Researcher: The target is a putative bacteriocin transport accessory protein from Facklamia: MNVNDFNEAVQHFNRIDSQEAKQLIEAREGNLVFVGRETCPYCRLFVGKLAEAAVTADLTVNFLHSQDSQDLKGTQAFRDQYELKTVPSLVFSDQNRIATVSDSAMTVEEIIAFARS

The starting nanobody, numbered sequentially like the target, is: QVQLVESGGGLVQAGGSLRLSCAASGRTIDKYDMGWFRQAPGKEREIVGAISYNAKAKYYADSVRGRVTISRDYAQNTVYLQMNSLKPEDTAVYYCAAKRSDGKYNLYREEDYSYWGQGTQVTVSS

Computed backbone of the complex, before any changes:
């Protein structure tokens, strides 16, 4: 999977910045945030599966670019707060939990299970 | 079969820190999701946090978010709960628990955990 495949997949996601990511997770409304970038090989392997999971389970994916030059400090603060040491990462929050995972090898089924309460 | 022994509990002043340890024996825990639970007097047992068998997924309960960190050491077959900024409300018996991972990262449900330690008391004084 190449950079163009990544860019095609994320066209279906809701692009956000770090302040929006913070607000979405703090809202506890079943929001899913994906952190990644096109220049990361593991992100390119993961993003297609994430996009398929989103279609299959009707998930909204909120995409935070890990290296947006206009938002580097805020993005790093978000990653530090949720212990996102590597990308790709997912953060999910609802009324019961905030959960994180950093595992590019997840299957579509595993992504869906992670995003359900 | 997996046996779990918690340690590191004790009396601490509010604002202090403790690190709880859960030593596992009988089997290596590299295939087990691990959780920390607590039960305060007169309350039902509740999850504090959990870590997947491969340490790639974590969960923290709302009441402790930002104040605790869960980690695991495969070589020592041990799971840790680092607790900071402790409050009197954190006073409880803390239990380590394990379940065989199904790979789906469903970490938060107490009923899925099959193996439990005996608990360690944490008391936070005001």
């Amino acid at each position: 999977m190449n950079v163009n495949d990544f860019n095609e997949a994320v066209q279906h996601f809701n692009r956000i910045d770090s302040q929006e990511a913070k607000q979405l997770i703090e809202a506890r409304e079943g929001n899913l945030v994906f952190v990644g970038r096109e220049t990361c090989p593991y992100c390119r392997l993961f993003v297609g599966k994430l996009a398929e999971a989103a279609v299959t389970a009707d998930l909204t994916v909120n995409f935070l670019h890990s290296q947006d030059s206009q938002d580097l400090k805020g993005t790093q603060a978000f990653r530090d707060q949720y212990e996102l040491k590597t990308v790709p990462s997912l953060v999910f929050s609802d009324q019961n939990r905030i959960a994180t995972v950093s595992d590019s090898a997840m299957t579509v089924e595993e992504i869906i299970a992670f995003a359900r309460s | 079969q997996v046996q779990l022994v918690e340690s590191g509990g004790g009396l601490v002043q509010a604002g202090g820190s403790l690190r709880l340890s859960c030593a596992a024996s009988g089997r290596t825990i590299d295939k087990y999701d691990m959780g920390w639970f607590r039960q305060a007097p007169g309350k039902e047992r509740e999850i504090v946090g959990a870590i997947s068998y491969n340490a790639k997924a974590k969960y923290y309960a709302d009441s402790v978010r930002g104040r605790v960190t869960i980690s695991r050491d495969y070589a020592q077959n041990t799971v840790y709960l680092q607790m900071n900024s402790l409050k009197p409300e954190d006073t409880a018996v803390y239990y380590c628990a394990a379940k065989r991972s199904d790979g789906k990262y469903n970490l938060y449900r107490e009923e899925d955990y099959s193996y439990w330690g005996q608990g360690t008391q944490v008391t936070v004084s005001s």

Modeller: All structures and outcomes here come from computation, not measurement.

Researcher: The binder's Ala57, in CDR2, rests against target Val101. Does Ala57Met reduce affinity?

Modeller: Yes, predicted affinity decreases, so the starting design remains the reference. No reliable bound arrangement emerges; the longer side chain may be hard to accommodate in this setting.

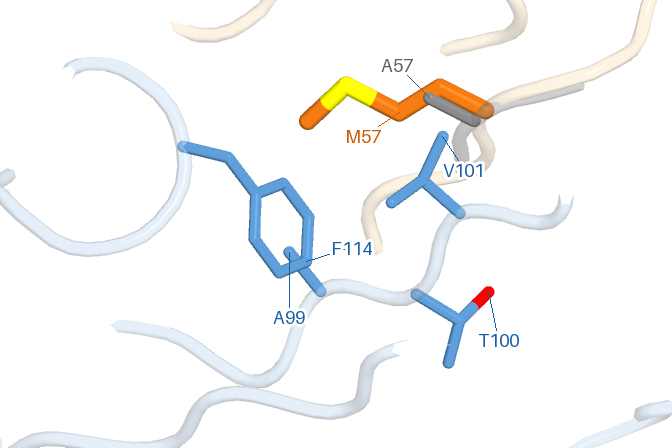
Ala57Met beside target Ala99, Thr100, Val101 and Phe114, with the old side chain gray, the new orange and target residues blue. These views use one predicted model apiece and draw its polar contacts as dashes; the text follows the consensus of the predictions, so the two can differ.

Researcher: Lys104, in the binder's CDR3, has no steady partner. Is Lys104Tyr likely to reinforce the interaction?

Modeller: No, predicted binding is left as is, and so is the reference. The ring meets target Glu110 and Ala113, apparently to little benefit.

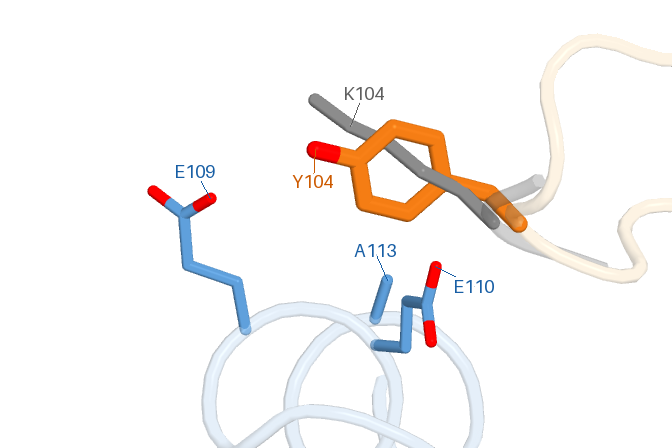
Lys104Tyr near target Glu109, Glu110 and Ala113.

Researcher: CDR2's Tyr59 touches target Arg97 and hydrogen-bonds to Asn96's backbone. CDR3's Tyr105 touches target Val101 and Met106 and hydrogen-bonds to Asp103. Would Tyr59Arg/Tyr105Gln make the binder better?

Modeller: Probably not; it looks worse and is dropped. Its placement is uncertain. Losing aromatic packing could matter at either position.

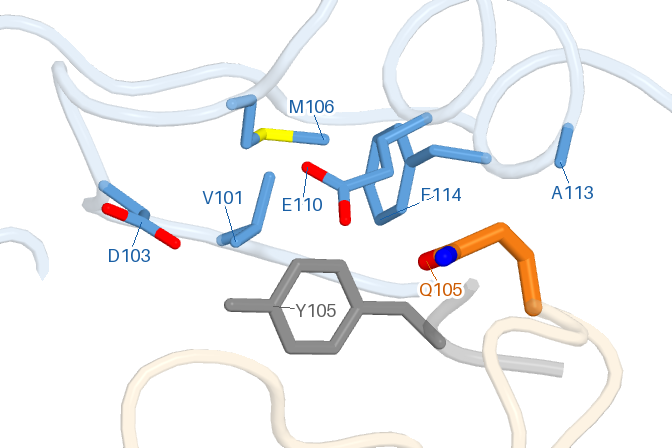
Tyr105Gln, overlaid on the reference pose, near target Val101, Asp103 and Met106.

Researcher: Binder Tyr59 contacts target Asn96 and Arg97, while CDR3's Gly103 grazes target Glu110. What does Tyr59Leu/Gly103Arg do to affinity?

Modeller: It raises predicted affinity greatly, making this variant the reference. Leu59 lies against target Arg97 and Ala99, while Arg103 still only brushes Glu110. Framework residues Tyr60 and Asp62 gain backbone hydrogen bonds to target Ile98 and Asn96. Leucine may let the strands pair more closely, though neither replacement is isolated.

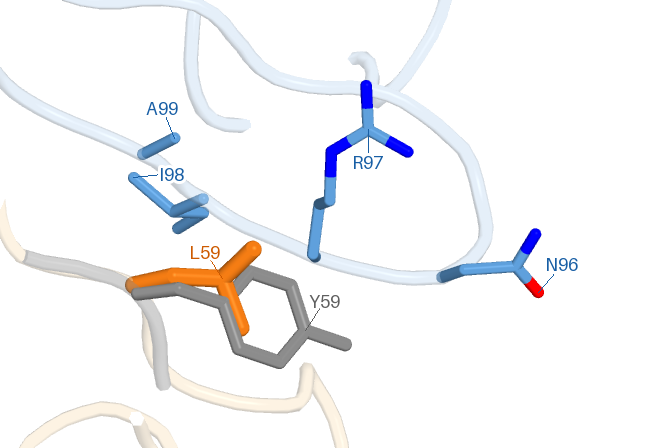
Tyr59Leu beside target Asn96, Arg97, Ile98 and Ala99.

Researcher: CDR2's Lys56 pairs with target Ser102's backbone and salt-bridges Asp103. Binder Tyr105 hydrogen-bonds to that aspartate and touches target Val101 and Met106. I'm considering ordering Lys56Ala/Tyr105Phe. Does it bind better or worse than the reference?

Modeller: Far worse, by prediction. Ala56 keeps the backbone bond, but Phe105 touches only target Met106. Both polar links to target Asp103 disappear, plausibly explaining the drop.

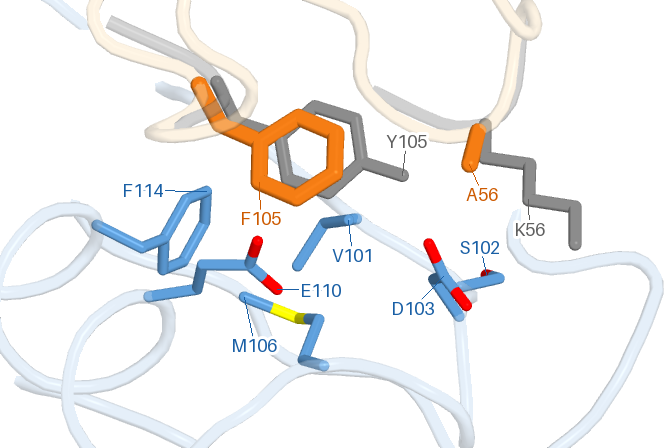
Lys56Ala/Tyr105Phe near target Val101, Ser102, Asp103 and Met106.

Researcher: Binder Ala57 still touches target Val101. Does Ala57Met reduce this reference's affinity?

Modeller: No, predicted affinity now increases, and this becomes the reference. Methionine reaches target Phe114 as well as Val101. The earlier Tyr59Leu/Gly103Arg pair may position the binder so that the longer side chain fits this hydrophobic patch.

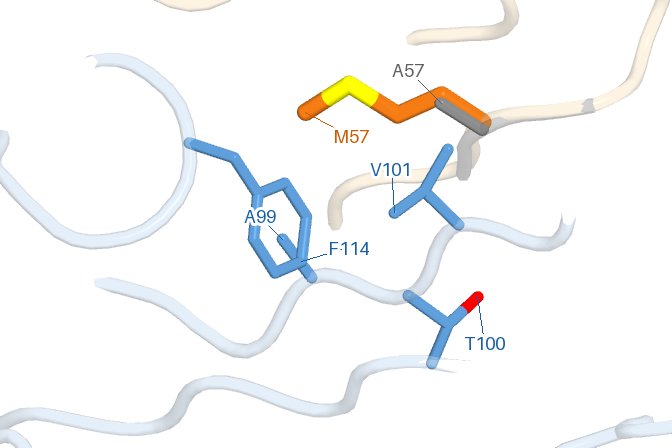
Ala57Met beside target Ala99, Thr100, Val101 and Phe114.

Researcher: In CDR3, Lys104 skims target Glu110 and Tyr108 leans on target Arg97. Is Lys104Tyr/Tyr108His likely to reinforce the interaction?

Modeller: No, it is predicted to undermine it severely. Tyr104 hydrogen-bonds to target Asp103 and touches Met106 and Glu110; His108 meets target Arg97 and Ser117. Binder Tyr105 trades target Val101 and Asp103 for Ala113. These contacts don't clearly explain the loss.

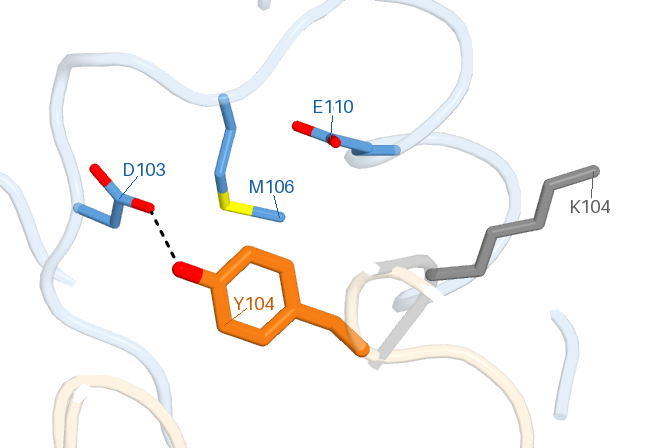
Lys104Tyr, with the reference overlaid on the new pose, near target Asp103, Met106 and Glu110.

Researcher: CDR3's Asp112 makes no lasting target contact. Would Asp112Glu make the binder better?

Modeller: Probably not; it looks unchanged, and the reference stands. Glutamate keeps the charge and likewise finds no partner, which may be why.

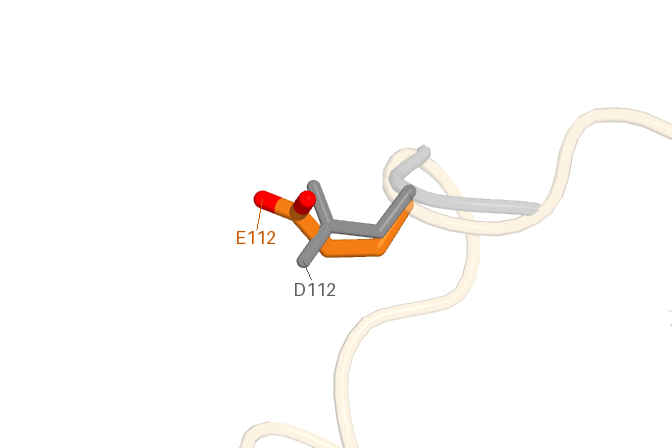
Asp112Glu, with no target residue close enough to draw.

Researcher: Binder Arg103 grazes target Glu110, and binder Tyr105 contacts target Val101, Asp103 and Met106. What does Arg103Tyr/Tyr105Trp do to affinity?

Modeller: It sharply reduces predicted affinity. Tyr103 hardly reaches target Glu110. Trp105 covers target Val101, Met106 and Glu110 but lacks the Asp103 hydrogen bond. That loss, the added bulk or the missing positive charge could be responsible.

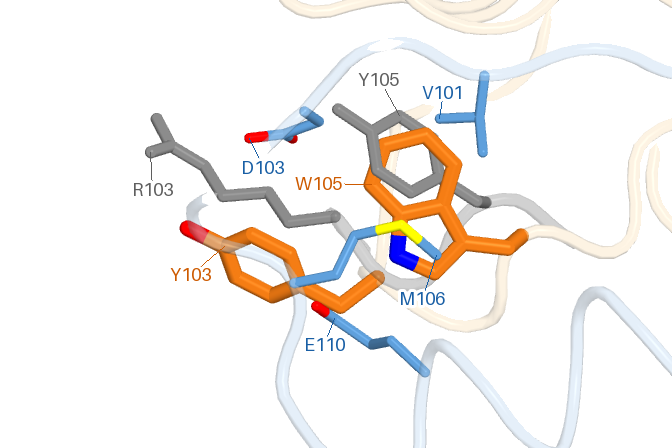
Arg103Tyr/Tyr105Trp near target Val101, Asp103, Met106 and Glu110.

Researcher: CDR2's Lys58 salt-bridges target Glu83 and pairs with Thr100's backbone. If I order Lys58Phe, should I expect better or worse binding?

Modeller: Worse; modelled binding drops. The backbone bond survives, but phenylalanine cannot form the salt bridge. That probably outweighs a new one between binder Arg103 and target Glu110.

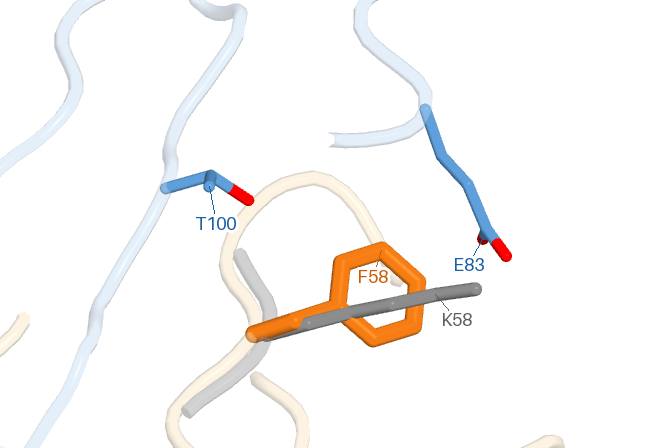
Lys58Phe beside target Glu83 and Thr100.

Researcher: Binder Lys104 just brushes target Glu110, and binder Asp112 has no steady partner. Does Lys104Tyr/Asp112Glu reduce affinity?

Modeller: No, predicted affinity increases, and both replacements enter the reference. Tyr104 takes over from binder Tyr105, hydrogen-bonding to target Asp103 and lying against Val101 and Met106. Tyr105 shifts to target Glu110 and Ala113, and binder Arg103 salt-bridges that glutamate. Glu112 makes no steady contact and was neutral alone, so Tyr104 probably drives the gain. It seems to depend on context, since it did nothing for the starting design.

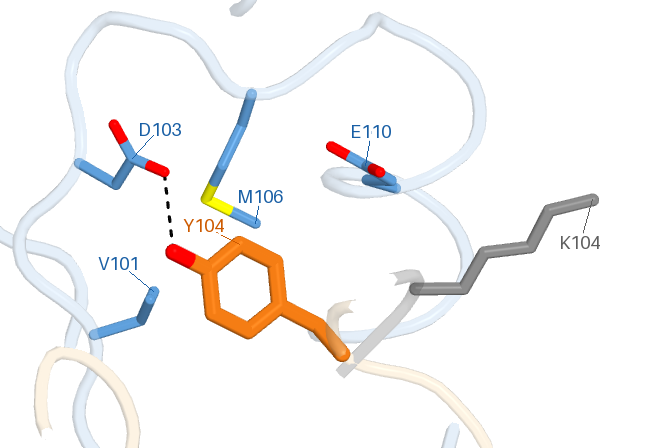
Lys104Tyr near target Val101, Asp103, Met106 and Glu110.

Researcher: Binder Tyr104 now holds target Val101, Asp103 and Met106, while binder Tyr108 touches target Ser117. Is Tyr104Phe/Tyr108Ser likely to reinforce the interaction?

Modeller: No, it is expected to weaken it. Phe104 still touches target Asp103 and Met106 but loses Val101 and the hydrogen bond, and Ser108 has no stable contact. Either the hydroxyl at 104 or the ring at 108 may be missed.

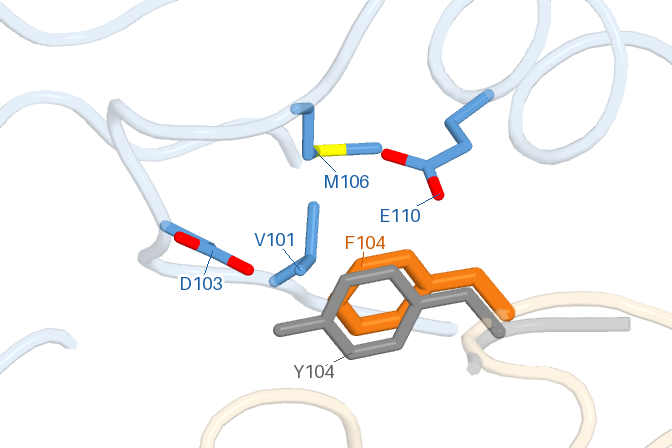
Tyr104Phe near target Val101, Asp103, Met106 and Glu110.

Researcher: With binder Tyr104 on that same patch and Tyr105 against target Glu110 and Ala113, would Tyr104Ser/Tyr105Phe make the binder better?

Modeller: Probably not; it looks worse. Phe105 adds target Met106 and Phe114, but Ser104 loses all steady contact. Serine seems too short to do the tyrosine's job.

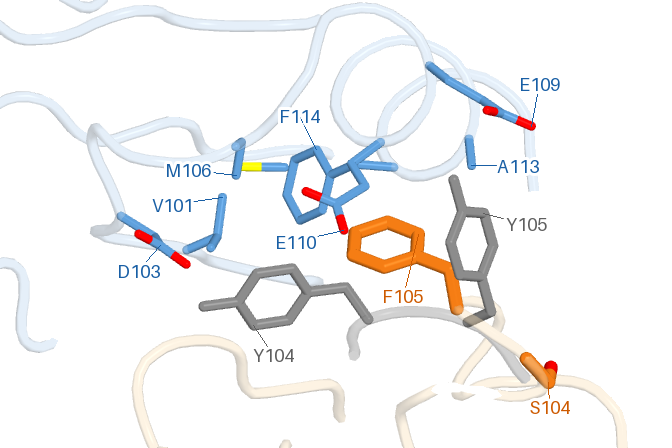
Tyr104Ser/Tyr105Phe near target Val101, Asp103, Met106, Glu110, Ala113 and Phe114.

Researcher: Binder Arg103 salt-bridges target Asp103 and Glu110, and binder Tyr108 touches target Ser117. What does Arg103Trp/Tyr108His do to affinity?

Modeller: It reduces computed affinity greatly. Trp103 lies against target Glu109 and Glu110 without balancing their charge, His108 meets target Arg97, and framework Arg65 loses contacts. The missing salt bridges are a plausible cause, though His108 also appeared in an earlier large drop.

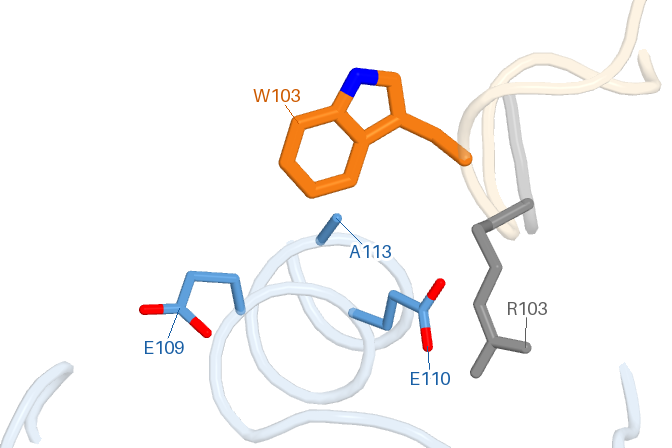
Arg103Trp, with the reference overlaid on the new pose, near target Glu109, Glu110 and Ala113.

Researcher: CDR2's Asn54 grazes target Asp103, and binder Tyr105 rests on target Glu110 and Ala113. Before I order Asn54Arg/Tyr105His, does it bind better or worse than the reference?

Modeller: Far worse, according to the prediction. No dependable complex emerges, so contacts cannot show which replacement is responsible.

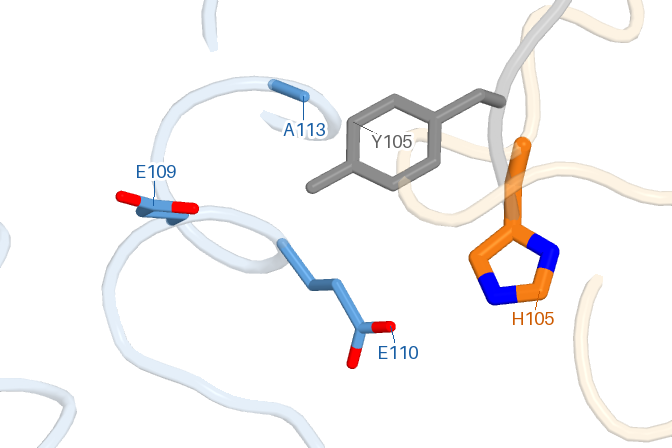
Tyr105His near target Glu109, Glu110 and Ala113.

Researcher: Binder Leu59 touches target Arg97 and Ala99, and binder Tyr105 touches target Glu110 and Ala113. Does Leu59Tyr/Tyr105Trp reduce affinity?

Modeller: Yes, predicted affinity falls steeply, and the binder cannot be placed reliably. Both side chains grow, so crowding is possible at either site.

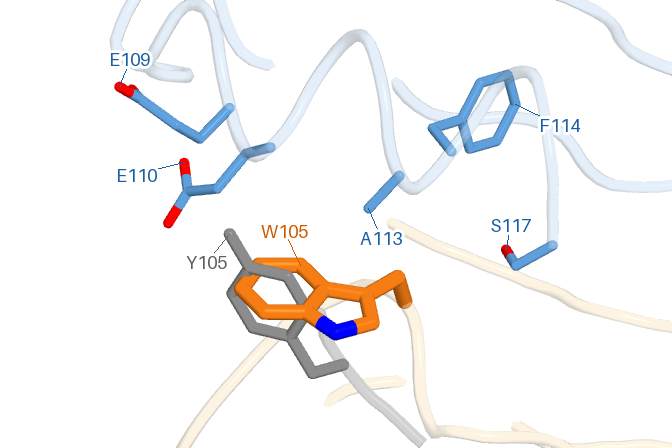
Tyr105Trp, overlaid on the reference pose, near target Glu110, Ala113 and Phe114.

Researcher: Binder Arg103 bridges target Asp103 and Glu110, with binder Tyr108 against target Ser117. Is Arg103Phe/Tyr108Ile likely to reinforce the interaction?

Modeller: No, predicted binding weakens. Phe103 only skims target Glu109 and Ala113, while Ile108 meets target Arg97. Removing positive charge beside an acidic surface probably hurts, though Ile108 may contribute.

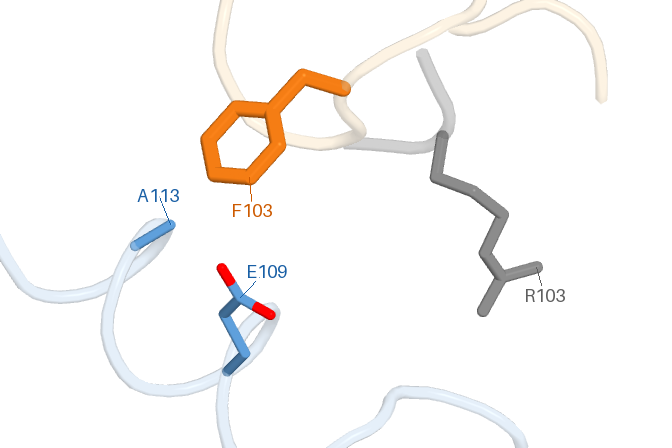
Arg103Phe, with the reference overlaid on the new pose, near target Glu109 and Ala113.

Researcher: Binder Lys58 retains its salt bridge to target Glu83 and backbone bond to Thr100. Would Lys58Ser make the binder better?

Modeller: Probably not; it looks far worse, with no trustworthy binding geometry. Both large and small uncharged replacements fare poorly here, suggesting that the salt bridge matters.

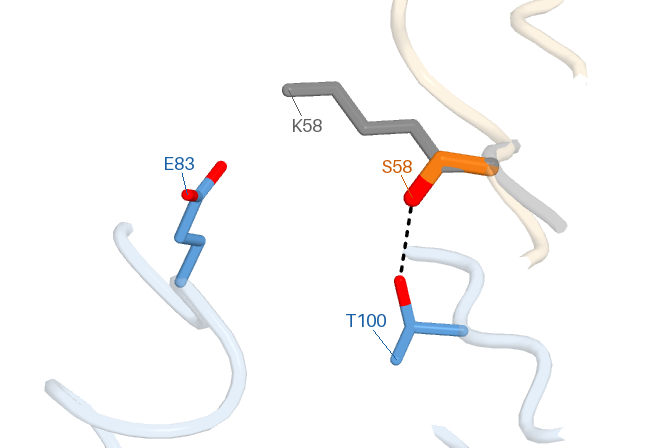
Lys58Ser beside target Glu83 and Thr100.

Researcher: Which design comes out best?

Modeller: The one carrying Ala57Met/Tyr59Leu/Gly103Arg/Lys104Tyr/Asp112Glu, with a confidently modelled interface and far better predicted binding than the start: QVQLVESGGGLVQAGGSLRLSCAASGRTIDKYDMGWFRQAPGKEREIVGAISYNAKMKLYADSVRGRVTISRDYAQNTVYLQMNSLKPEDTAVYYCAAKRSDRYYNLYREEEYSYWGQGTQVTVSS

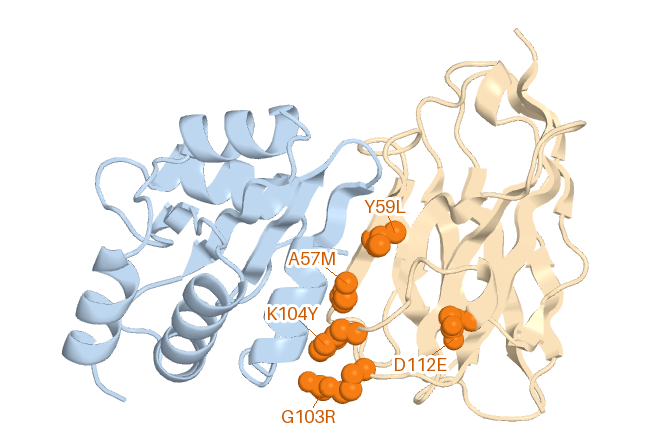
The final complex, target pale blue and binder pale orange, with side chains that differ from the start as orange spheres.

Researcher: What does this target want from a binder?

Modeller: The predictions favor backbone pairing along target Asn96 to Ser102, through binder positions 56, 58, 60 and 62. Complementary charges surround it: binder Lys56 meets target Asp103, Lys58 meets Glu83, Asp62 meets Arg28, and Arg103 meets Asp103 and Glu110.

They also favor a compact leucine at binder position 59 and, once Leu59 and Arg103 are present, methionine at 57 reaching target Val101 and Phe114. In CDR3, Tyr104 supplies a ring for target Val101 and Met106 and a hydrogen bond for Asp103, with Tyr105 against the neighboring helix and Tyr108 retained.

They disfavor removing the charge at binder position 58. Aromatics at 103 and replacements of the tyrosines at 104, 105 and 108 also look risky, though that evidence comes only from paired replacements.